User: The target is a concanavalin A-like lectin/glucanases superfamily protein, and the binder is a 77-residue minibinder.

Target: MTIDTATFTPIWSEEFDAPIEWGAIWVGDRTSAYRYCDHNPDDNKLDWLDPACVTVSGGVATFTATPAGRTLENGLQAWRTGLLTTEYSAEGFQVRTGDHVETRVKLPSGTGAWPALWTWRDGGNEVDSFEYHPDNPNLLELSNNVNRASTYYTDADAIAPDRWVTVGTTYGARSVEWYVNGACVFSDGTGVGDDWSAYPILNLSLSAGQWHPAPCDPAPITFAVDHLRVYREAARW

Starting design: MRYVDLLSPKMKEQIRELAEKARAEGGREPTDDEVAFTSLFVSAVSADQKGVYTEEDMKAIFQELAEEALEDMEAEQ

Computed backbone of the complex, before any changes:
């Protein structure tokens, strides 16, 4: 959907004003995107999911990753970290074609951090609203994996370690559009099709070192989220 | 100014290794590792301005970096 600037219909939001009630809106101990549900070593990730790694205070969700004391299937040492998915929750909320999502996040500075807002369903339907790696401090990765469109956006004024940034994505049928601080920065011209839906995911992954460095010491790594809001044109009811 | 002239000393060492591997494997598209390296270069040189770089842009930039690195290595004999 392209949000008409004159039309605005918020349909779903998470403001993190109260502690997470696990299982109602959010699930944090598994995703169907991970081979082992709570860890995914084949995808350059040290993640081992633990809902306790996501805490809420003052309208902010903080994802805190620490060494897990576990060995992954590939012999690497896991990190305990956080993930929020609507998949498997009682509500089961999904974004769909035409929706616009907005999140405001504080980008991490810890080496090995790999935060993202993305979508998943049925072994695919993935659109990445952003991926970030602090070793690329001023760069967001933007991807539509429904139609294999990827872009790297650089903006030192908006994107930096330990800085808040607002990221948005419109899942248009014929073009996915990405927003940084309210401005459209890329349109892929391919979209997600007329009949797409997926579960939104916010998470902090840890790089295993293949493309970006892994964590270099055991100090905790943090990532913060202020909100997730979903907008949809008014439905005819 | 050539792209390799903008690299840090560490990145100059890295591009030489990557360029040798790409030459040895000849005729293939740039790999995910080569694109990841190129994203570090792009991030470094775009620090004070905005940029949009598609995957095709990244592959083209890598190919230029690799060619320039190989030219320097051959000139050094």
């Amino acid at each position: 959907m392209t949000i008409d600037t004159a039309t605005f219909t918020p349909i779903w939001s998470e403001e993190f004003d109260a502690p997470i009630e696990w299982g109602a809106i959010w699930v944090g101990d598994r995703t169907s995107a991970y081979r082992y549900c709570d860890h995914n070593p084949d995808d350059n990730k040290l993640d081992w999911l633990d809902p306790a790694c996501v805490t809420v205070s003052g309208g902010v969700a903080t994802f805190t990753a620490t060494p897990a004391g576990r060995t992954l299937e590939n012999g690497l040492q896991a990190w305990r970290t956080g993930l929020l998915t609507t998949e498997y929750s009682a509500e089961g909320f999904q974004v769909r074609t035409g929706d616009h999502v907005e999140t405001r996040v504080k980008l991490p500075s810890g080496t090995g951090a790999w935060p993202a807002l993305w979508t998943w369903r049925d072994g695919g339907n993935e659109v990445d609203s952003f991926e970030y790696h602090p070793d690329n401090p001023n760069l967001l990765e933007l991807s539509n994996n429904v139609n294999r469109a990827s872009t790297y956006y650089t903006d030192a004024d908006a994107i930096a370690p330990d800085r808040w940034v607002t990221v948005g994505t419109t899942y248009g049928a014929r073009s996915v559009e990405w927003y940084v601080n309210g401005a459209c920065v890329f349109s892929d011209g391919t979209g997600v099709g007329d009949d797409w839906s997926a579960y939104p995911i916010l998470n902090l992954s840890l790089s295993a070192g293949q493309w970006h460095p892994a964590p270099c010491d055991p100090a905790p790594i943090t990532f913060a989220v202020d909100h997730l809001r979903v907008y949809r044109e008014a439905a005819r009811w | 100014m050539r792209y390799v002239d903008l690299l840090s000393p560490k990145m100059k060492e890295q591009i030489r290794e990557l360029a040798e591997k790409a030459r040895a494997e000849g005729g293939r598209e740039p790999t995910d590792d080569e694109v990841a390296f190129t994203s570090l270069f792009v991030s470094a040189v775009s620090a004070d301005q905005k940029g949009v770089y598609t995957e095709e842009d990244m592959k083209a930039i890598f190919q230029e970096l690799a060619e320039e690195a190989l030219e320097d290595m051959e000139a050094e004999q």

How does this design sit?

Advisor: Its second helix lies against target Trp211, Tyr152, Asn136 and Leu139, while a short strand pairs with the backbone of target Tyr152 and Thr154. All structures and binding effects here are computed predictions, not measurements. Each round alters the reference, the best design so far, beginning with this one.

User: What comes of changing binder valine 52 to alanine and tyrosine 53 to leucine?

Advisor: Val52 rests against target Thr151 and Tyr153, while Tyr53 pairs with the Tyr152 backbone and touches Thr154. Together the changes are predicted to be severely damaging, leaving no reliable pose. Smaller side chains may give the strand too little support, though neither change can be blamed alone.

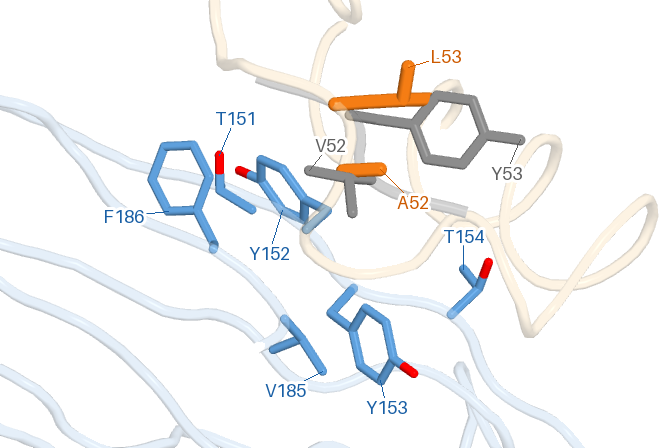
Valine 52 to alanine and tyrosine 53 to leucine, overlaid on the earlier pose near target Thr151 to Thr154, with old side chains gray, new ones orange and target residues blue. Only one of the repeated predictions is pictured each time, with dashes for its possible hydrogen bonds; some don't hold up in repeat predictions, and the text doesn't count them.

User: And lysine 50 to alanine?

Advisor: Lys50, in the loop before the binder's strand, lies against target Asp155. Trimming it is predicted to be very damaging. The binder has no dependable placement, perhaps because it loses an attraction between opposite charges.

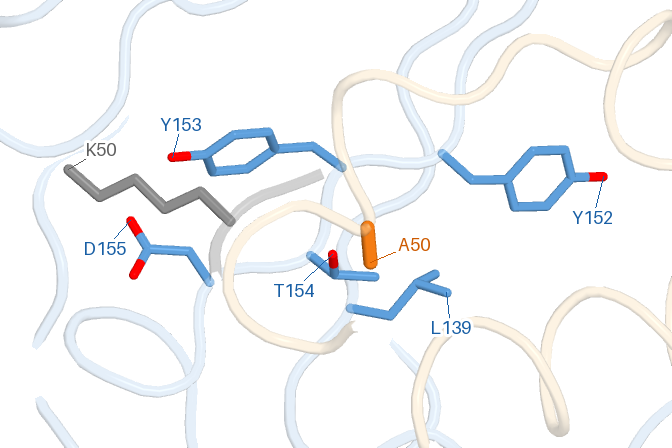
Lysine 50 to alanine, overlaid on the earlier pose near target Thr154 and Asp155.

User: What about lysine 50 to glutamate?

Advisor: This replaces the same neighbor of target Asp155, and it too is predicted to be severely damaging. No convincing pose emerges. The two acids could repel, but alanine's result suggests that losing lysine is enough.

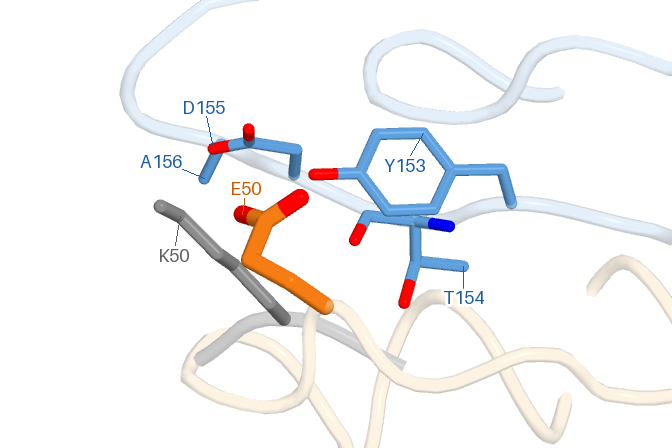
Lysine 50 to glutamate, placed on the earlier pose near target Asp155 and Ala156.

User: How about alanine 47 to asparagine with tyrosine 53 to phenylalanine?

Advisor: Loop residue Ala47 grazes target Asn138 and Ala156, and Tyr53 meets target Tyr152 and Thr154. The pair is predicted to be highly damaging, with the pose left uncertain. Either crowding in the loop or loss of the tyrosine hydroxyl could be responsible.

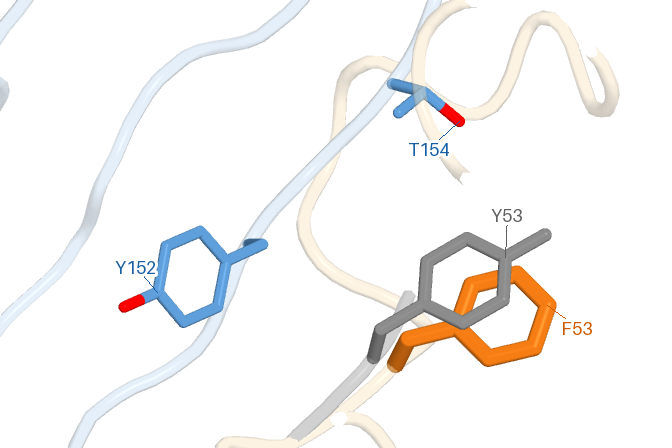
Tyrosine 53 to phenylalanine, overlaid on the earlier pose beside target Tyr152 and Thr154.

User: What follows from aspartate 32 to methionine and glutamate 55 to aspartate?

Advisor: Asp32, on the binder's second helix, contacts target Trp211; Glu55, on the third, only brushes target Ser150. This round is predicted to be advantageous, and both changes enter the reference. Met32 keeps the tryptophan contact and Asp55 settles against Ser150. Binder Thr54 also gains target Phe186, while binder Leu40 eases off target Asp135. An uncharged chain may suit the aromatic ring better, but the shorter acid could contribute too.

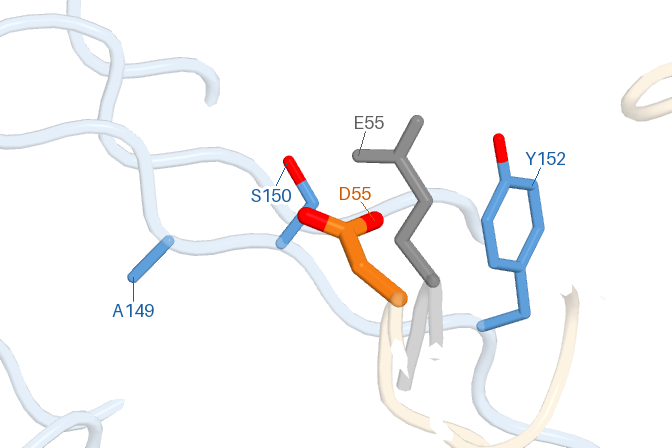
Glutamate 55 to aspartate, near target Ala149, Ser150 and Tyr152.

User: And alanine 36 to phenylalanine?

Advisor: Ala36 also faces target Trp211, a helical turn beyond Met32. Enlarging it is predicted to be severely damaging. There is no trustworthy pose, probably because a ring cannot fit where a methyl group sat.

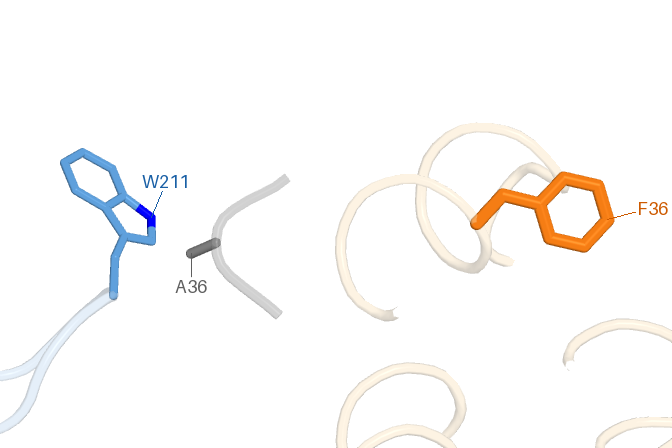
Alanine 36 to phenylalanine, laid over the earlier pose beside target Trp211.

User: What of serine 43 to valine with aspartate 55 to threonine?

Advisor: Ser43 nestles against target Asn136 and Leu139, and Asp55 against target Ser150. The combination is predicted to be very damaging, and the binder's position becomes unclear. Both new side chains branch next to the backbone, which may strain the helices or crowd the interface.

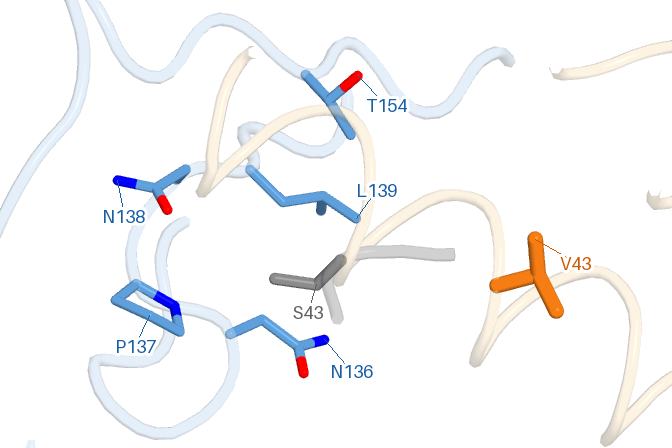
Serine 43 to valine, overlaid on the earlier pose near target Asn136 to Leu139.

User: How does methionine 32 to isoleucine fare?

Advisor: Met32 leans on target Trp211. The change is predicted to be damaging, although Ile32 still touches that ring. Since both residues are hydrophobic, the likely difference is shape: isoleucine is shorter and less flexible.

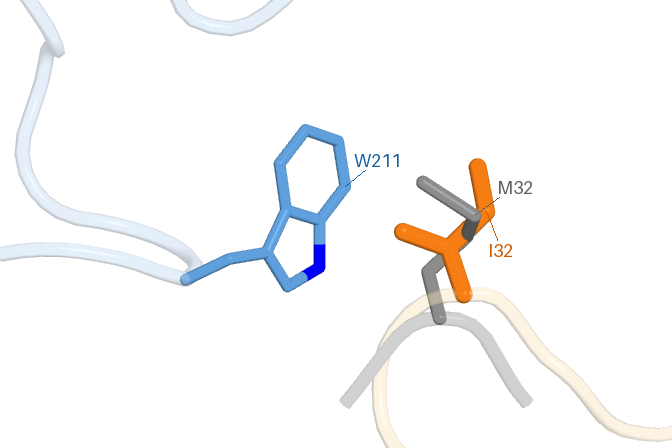
Methionine 32 to isoleucine, beside target Trp211.

User: And serine 39 to phenylalanine with lysine 50 to glutamate?

Advisor: Ser39 hydrogen-bonds to target Asn136 and touches Tyr152, while Lys50 meets target Asp155. Replacing both is predicted to be severely damaging, with no credible pose. The glutamate had that effect alone earlier, so this round says little about phenylalanine.

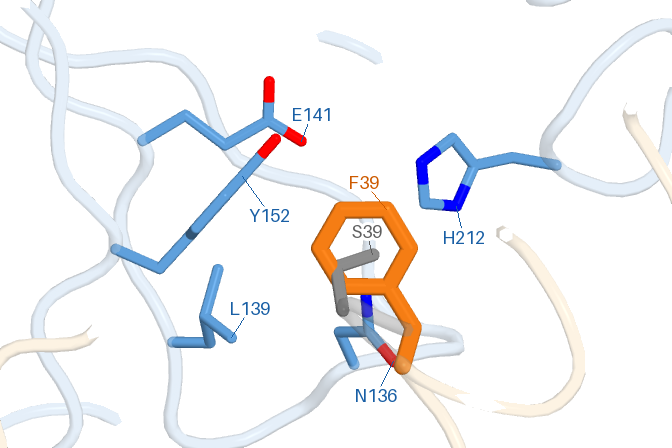
Serine 39 to phenylalanine, near target Asn136, Leu139 and Tyr152.

User: What does valine 42 to leucine do?

Advisor: Val42, on the second helix, only skims target Leu139 and Thr154. The change is predicted to be highly damaging, and no reliable arrangement remains. Such light contacts don't explain the loss, though leucine may need more room than is available.

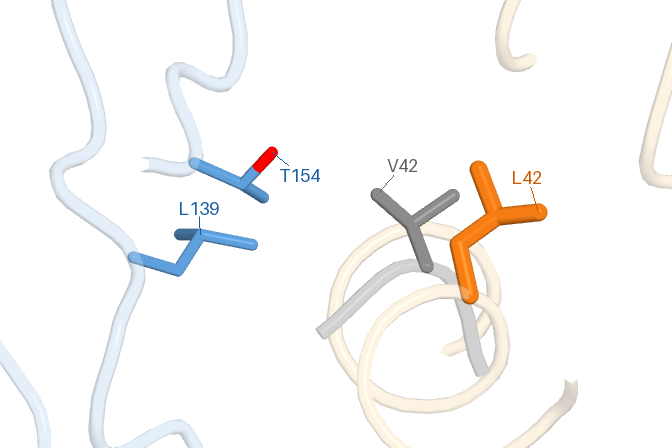
Valine 42 to leucine, placed on the earlier pose near target Leu139 and Thr154.

User: How about methionine 32 to glutamine?

Advisor: Met32's partner is target Trp211. Glutamine here is predicted to be advantageous, and this design becomes the reference. Gln32 stays against the ring, while farther along the helix binder Ser43 and Ser46 gain hydrogen bonds to target Asn138. A flexible, uncharged chain with a polar tip may seat the helix better than aspartate, methionine or isoleucine does.

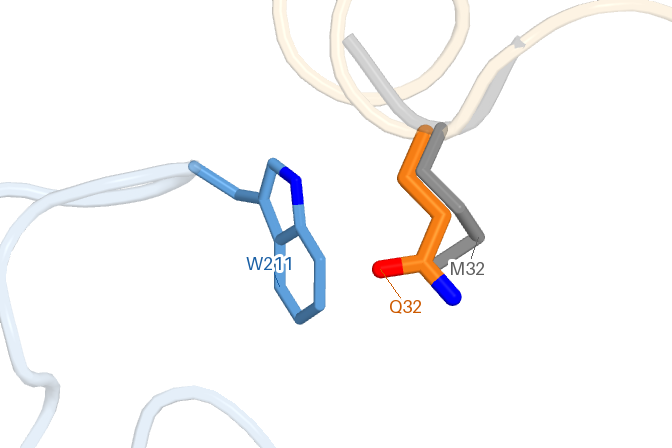
Methionine 32 to glutamine, beside target Trp211.

User: And glutamine 49 to glutamate?

Advisor: Loop residue Gln49 makes glancing contact with target Thr154. The change is predicted to be tolerated, essentially neutral, so the reference keeps glutamine. Glu49 is just as peripheral, which probably explains why its charge matters little.

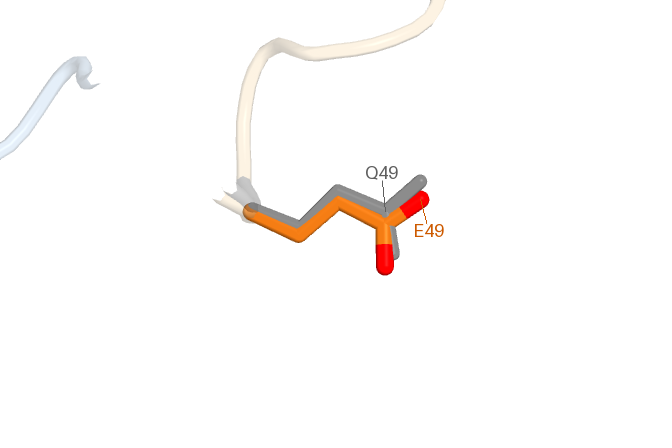
Glutamine 49 to glutamate, with no target residue near enough to draw.

User: What happens with tyrosine 53 to asparagine?

Advisor: In the reference, Tyr53 both pairs with the backbone of target Tyr152 and rests against that residue. Asparagine is predicted to be severely damaging, leaving the pose unresolved. It removes the ring and is a poorer strand former, either of which could undermine the pairing.

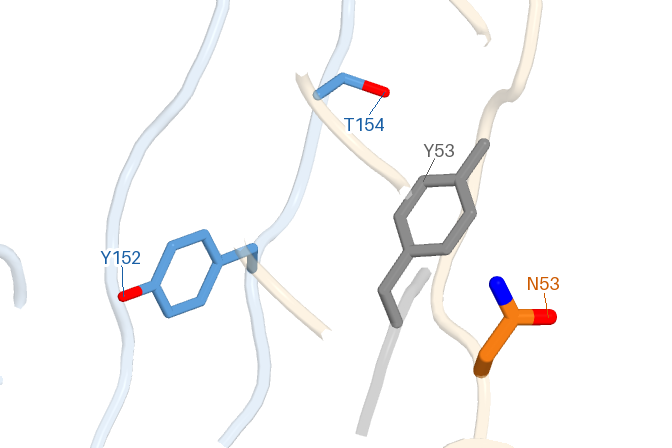
Tyrosine 53 to asparagine, near target Tyr152 and Thr154.

User: What about glycine 51 to glutamate with tyrosine 53 to phenylalanine?

Advisor: Gly51 hydrogen-bonds through its backbone to target Thr154, and Tyr53 lies along target Tyr152. This pair is predicted to be damaging. The backbone pairing survives and binder Gln49 gains a bond to Thr154, but position 51 loses its additional bond there, and Phe53 no longer packs against Tyr152. The bonds from binder Ser43 and Ser46 to target Asn138 also vanish, suggesting that one or both strand changes shift the helix.

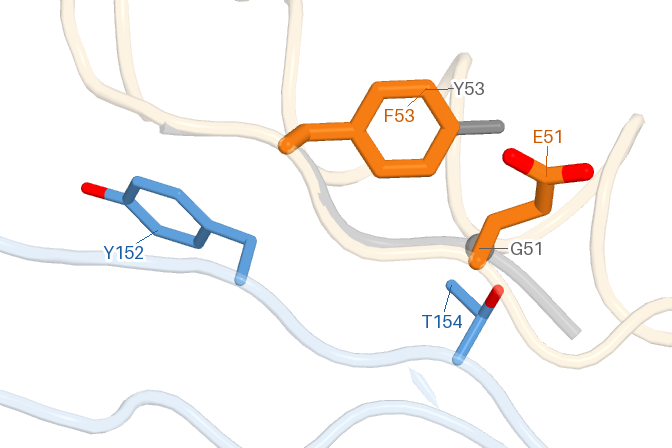
Glycine 51 to glutamate and tyrosine 53 to phenylalanine, beside target Tyr152 and Thr154.

User: And glycine 51 to threonine?

Advisor: Gly51 holds target Thr154 through backbone atoms. Threonine is predicted to be tolerated, with no real difference, and the reference stands. Thr51 preserves those bonds, while binder Gln49 gains a bond to Thr154 and binder Ser46 loses one. Threonine suits strands, which may let it do the same backbone job.

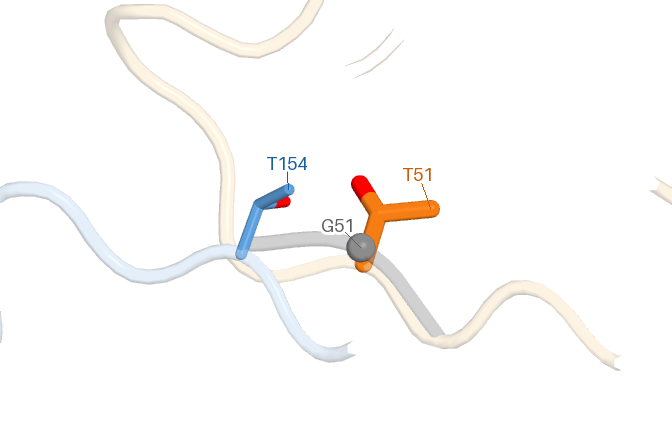
Glycine 51 to threonine, beside target Thr154.

User: How do leucine 40 to glutamine and valine 52 to threonine fare?

Advisor: Leu40 brushes target Asp135 and Asn136, while Val52 sits against target Tyr153 and Phe186. Jointly the changes are predicted to be very damaging. Gln40 grazes only Asn136, and Thr52 trades the aromatic pair for target Thr151. Binder Tyr53 picks up target Thr154, but binder Asp33 and Ser43 lose their hydrogen bonds to target Trp211 and Asn138, respectively. A hydroxyl may suit the aromatic patch poorly, though the glutamine could share the blame.

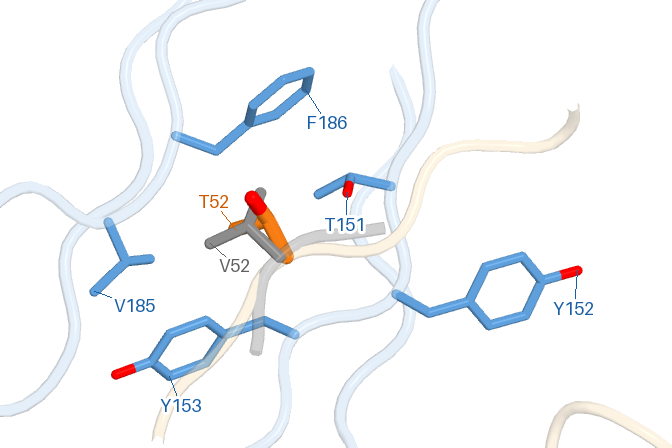
Valine 52 to threonine, near target Thr151, Tyr153 and Phe186.

User: What about serine 43 to glutamine?

Advisor: Ser43 touches target Asn136 and Leu139 and hydrogen-bonds to Asn138. Lengthening it is predicted to be damaging. Gln43 lies along target Asn136, Pro137 and Asn138 and still bonds to Asn138, but it leaves Leu139, and binder Ser46 loses its own Asn138 bond. The larger side chain may nudge the helix away from this loop.

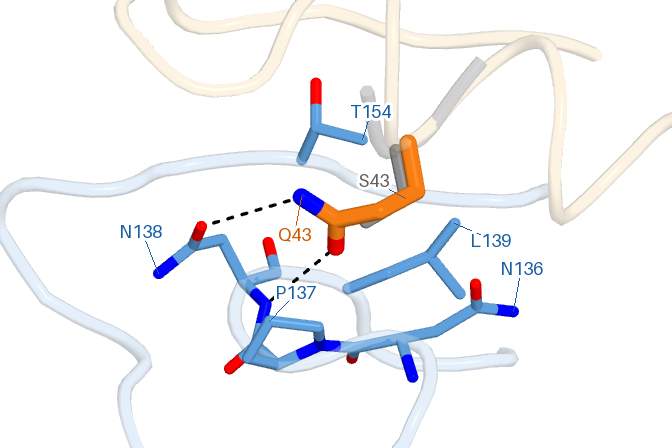
Serine 43 to glutamine, near target Asn136 to Leu139.

User: Which design comes out best overall?

Advisor: The one from round eleven, which differs from the start by aspartate 32 to glutamine and glutamate 55 to aspartate. Together these are predicted to be strongly advantageous, and the interface is modelled with confidence.

Final design: MRYVDLLSPKMKEQIRELAEKARAEGGREPTQDEVAFTSLFVSAVSADQKGVYTDEDMKAIFQELAEEALEDMEAEQ

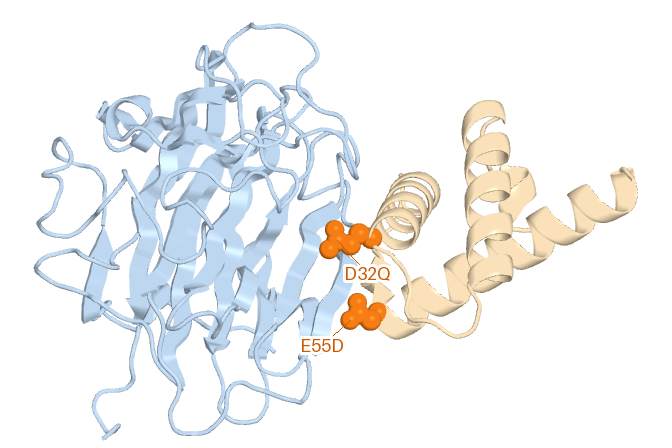
The final complex, with the target pale blue, the binder pale orange and side chains differing from the start as orange spheres.

User: What does this target want from a binder?

Advisor: The predictions favor a closely fitted helix beside a paired strand. At target Trp211, they favor a flexible, uncharged side chain at binder position 32, with glutamine the best tried, and a small Ala36, alongside the hydrogen-bonding Asp33. Binder Ser39, Ser43 and Ser46 offer compact polar partners to target Asn136, Asn138 and Thr154, though only Ser43 is changed alone.

Along the strand, the favored design pairs its backbone with target Ser150, Tyr152 and Thr154. It sets nonpolar Val52 against target Tyr153 and Phe186, surrounds target Tyr152 with Val35, Tyr53 and Met58, and keeps positive Lys50 beside target Asp155. Binder positions 49 and 51 allow some latitude, accepting glutamate and threonine respectively.

The predictions argue against extra bulk at binder positions 36, 42 and 43, isoleucine at 32, and giving up Lys50 or Tyr53. Smaller or polar residues at 52 also look unfavorable, though that evidence comes only from paired changes.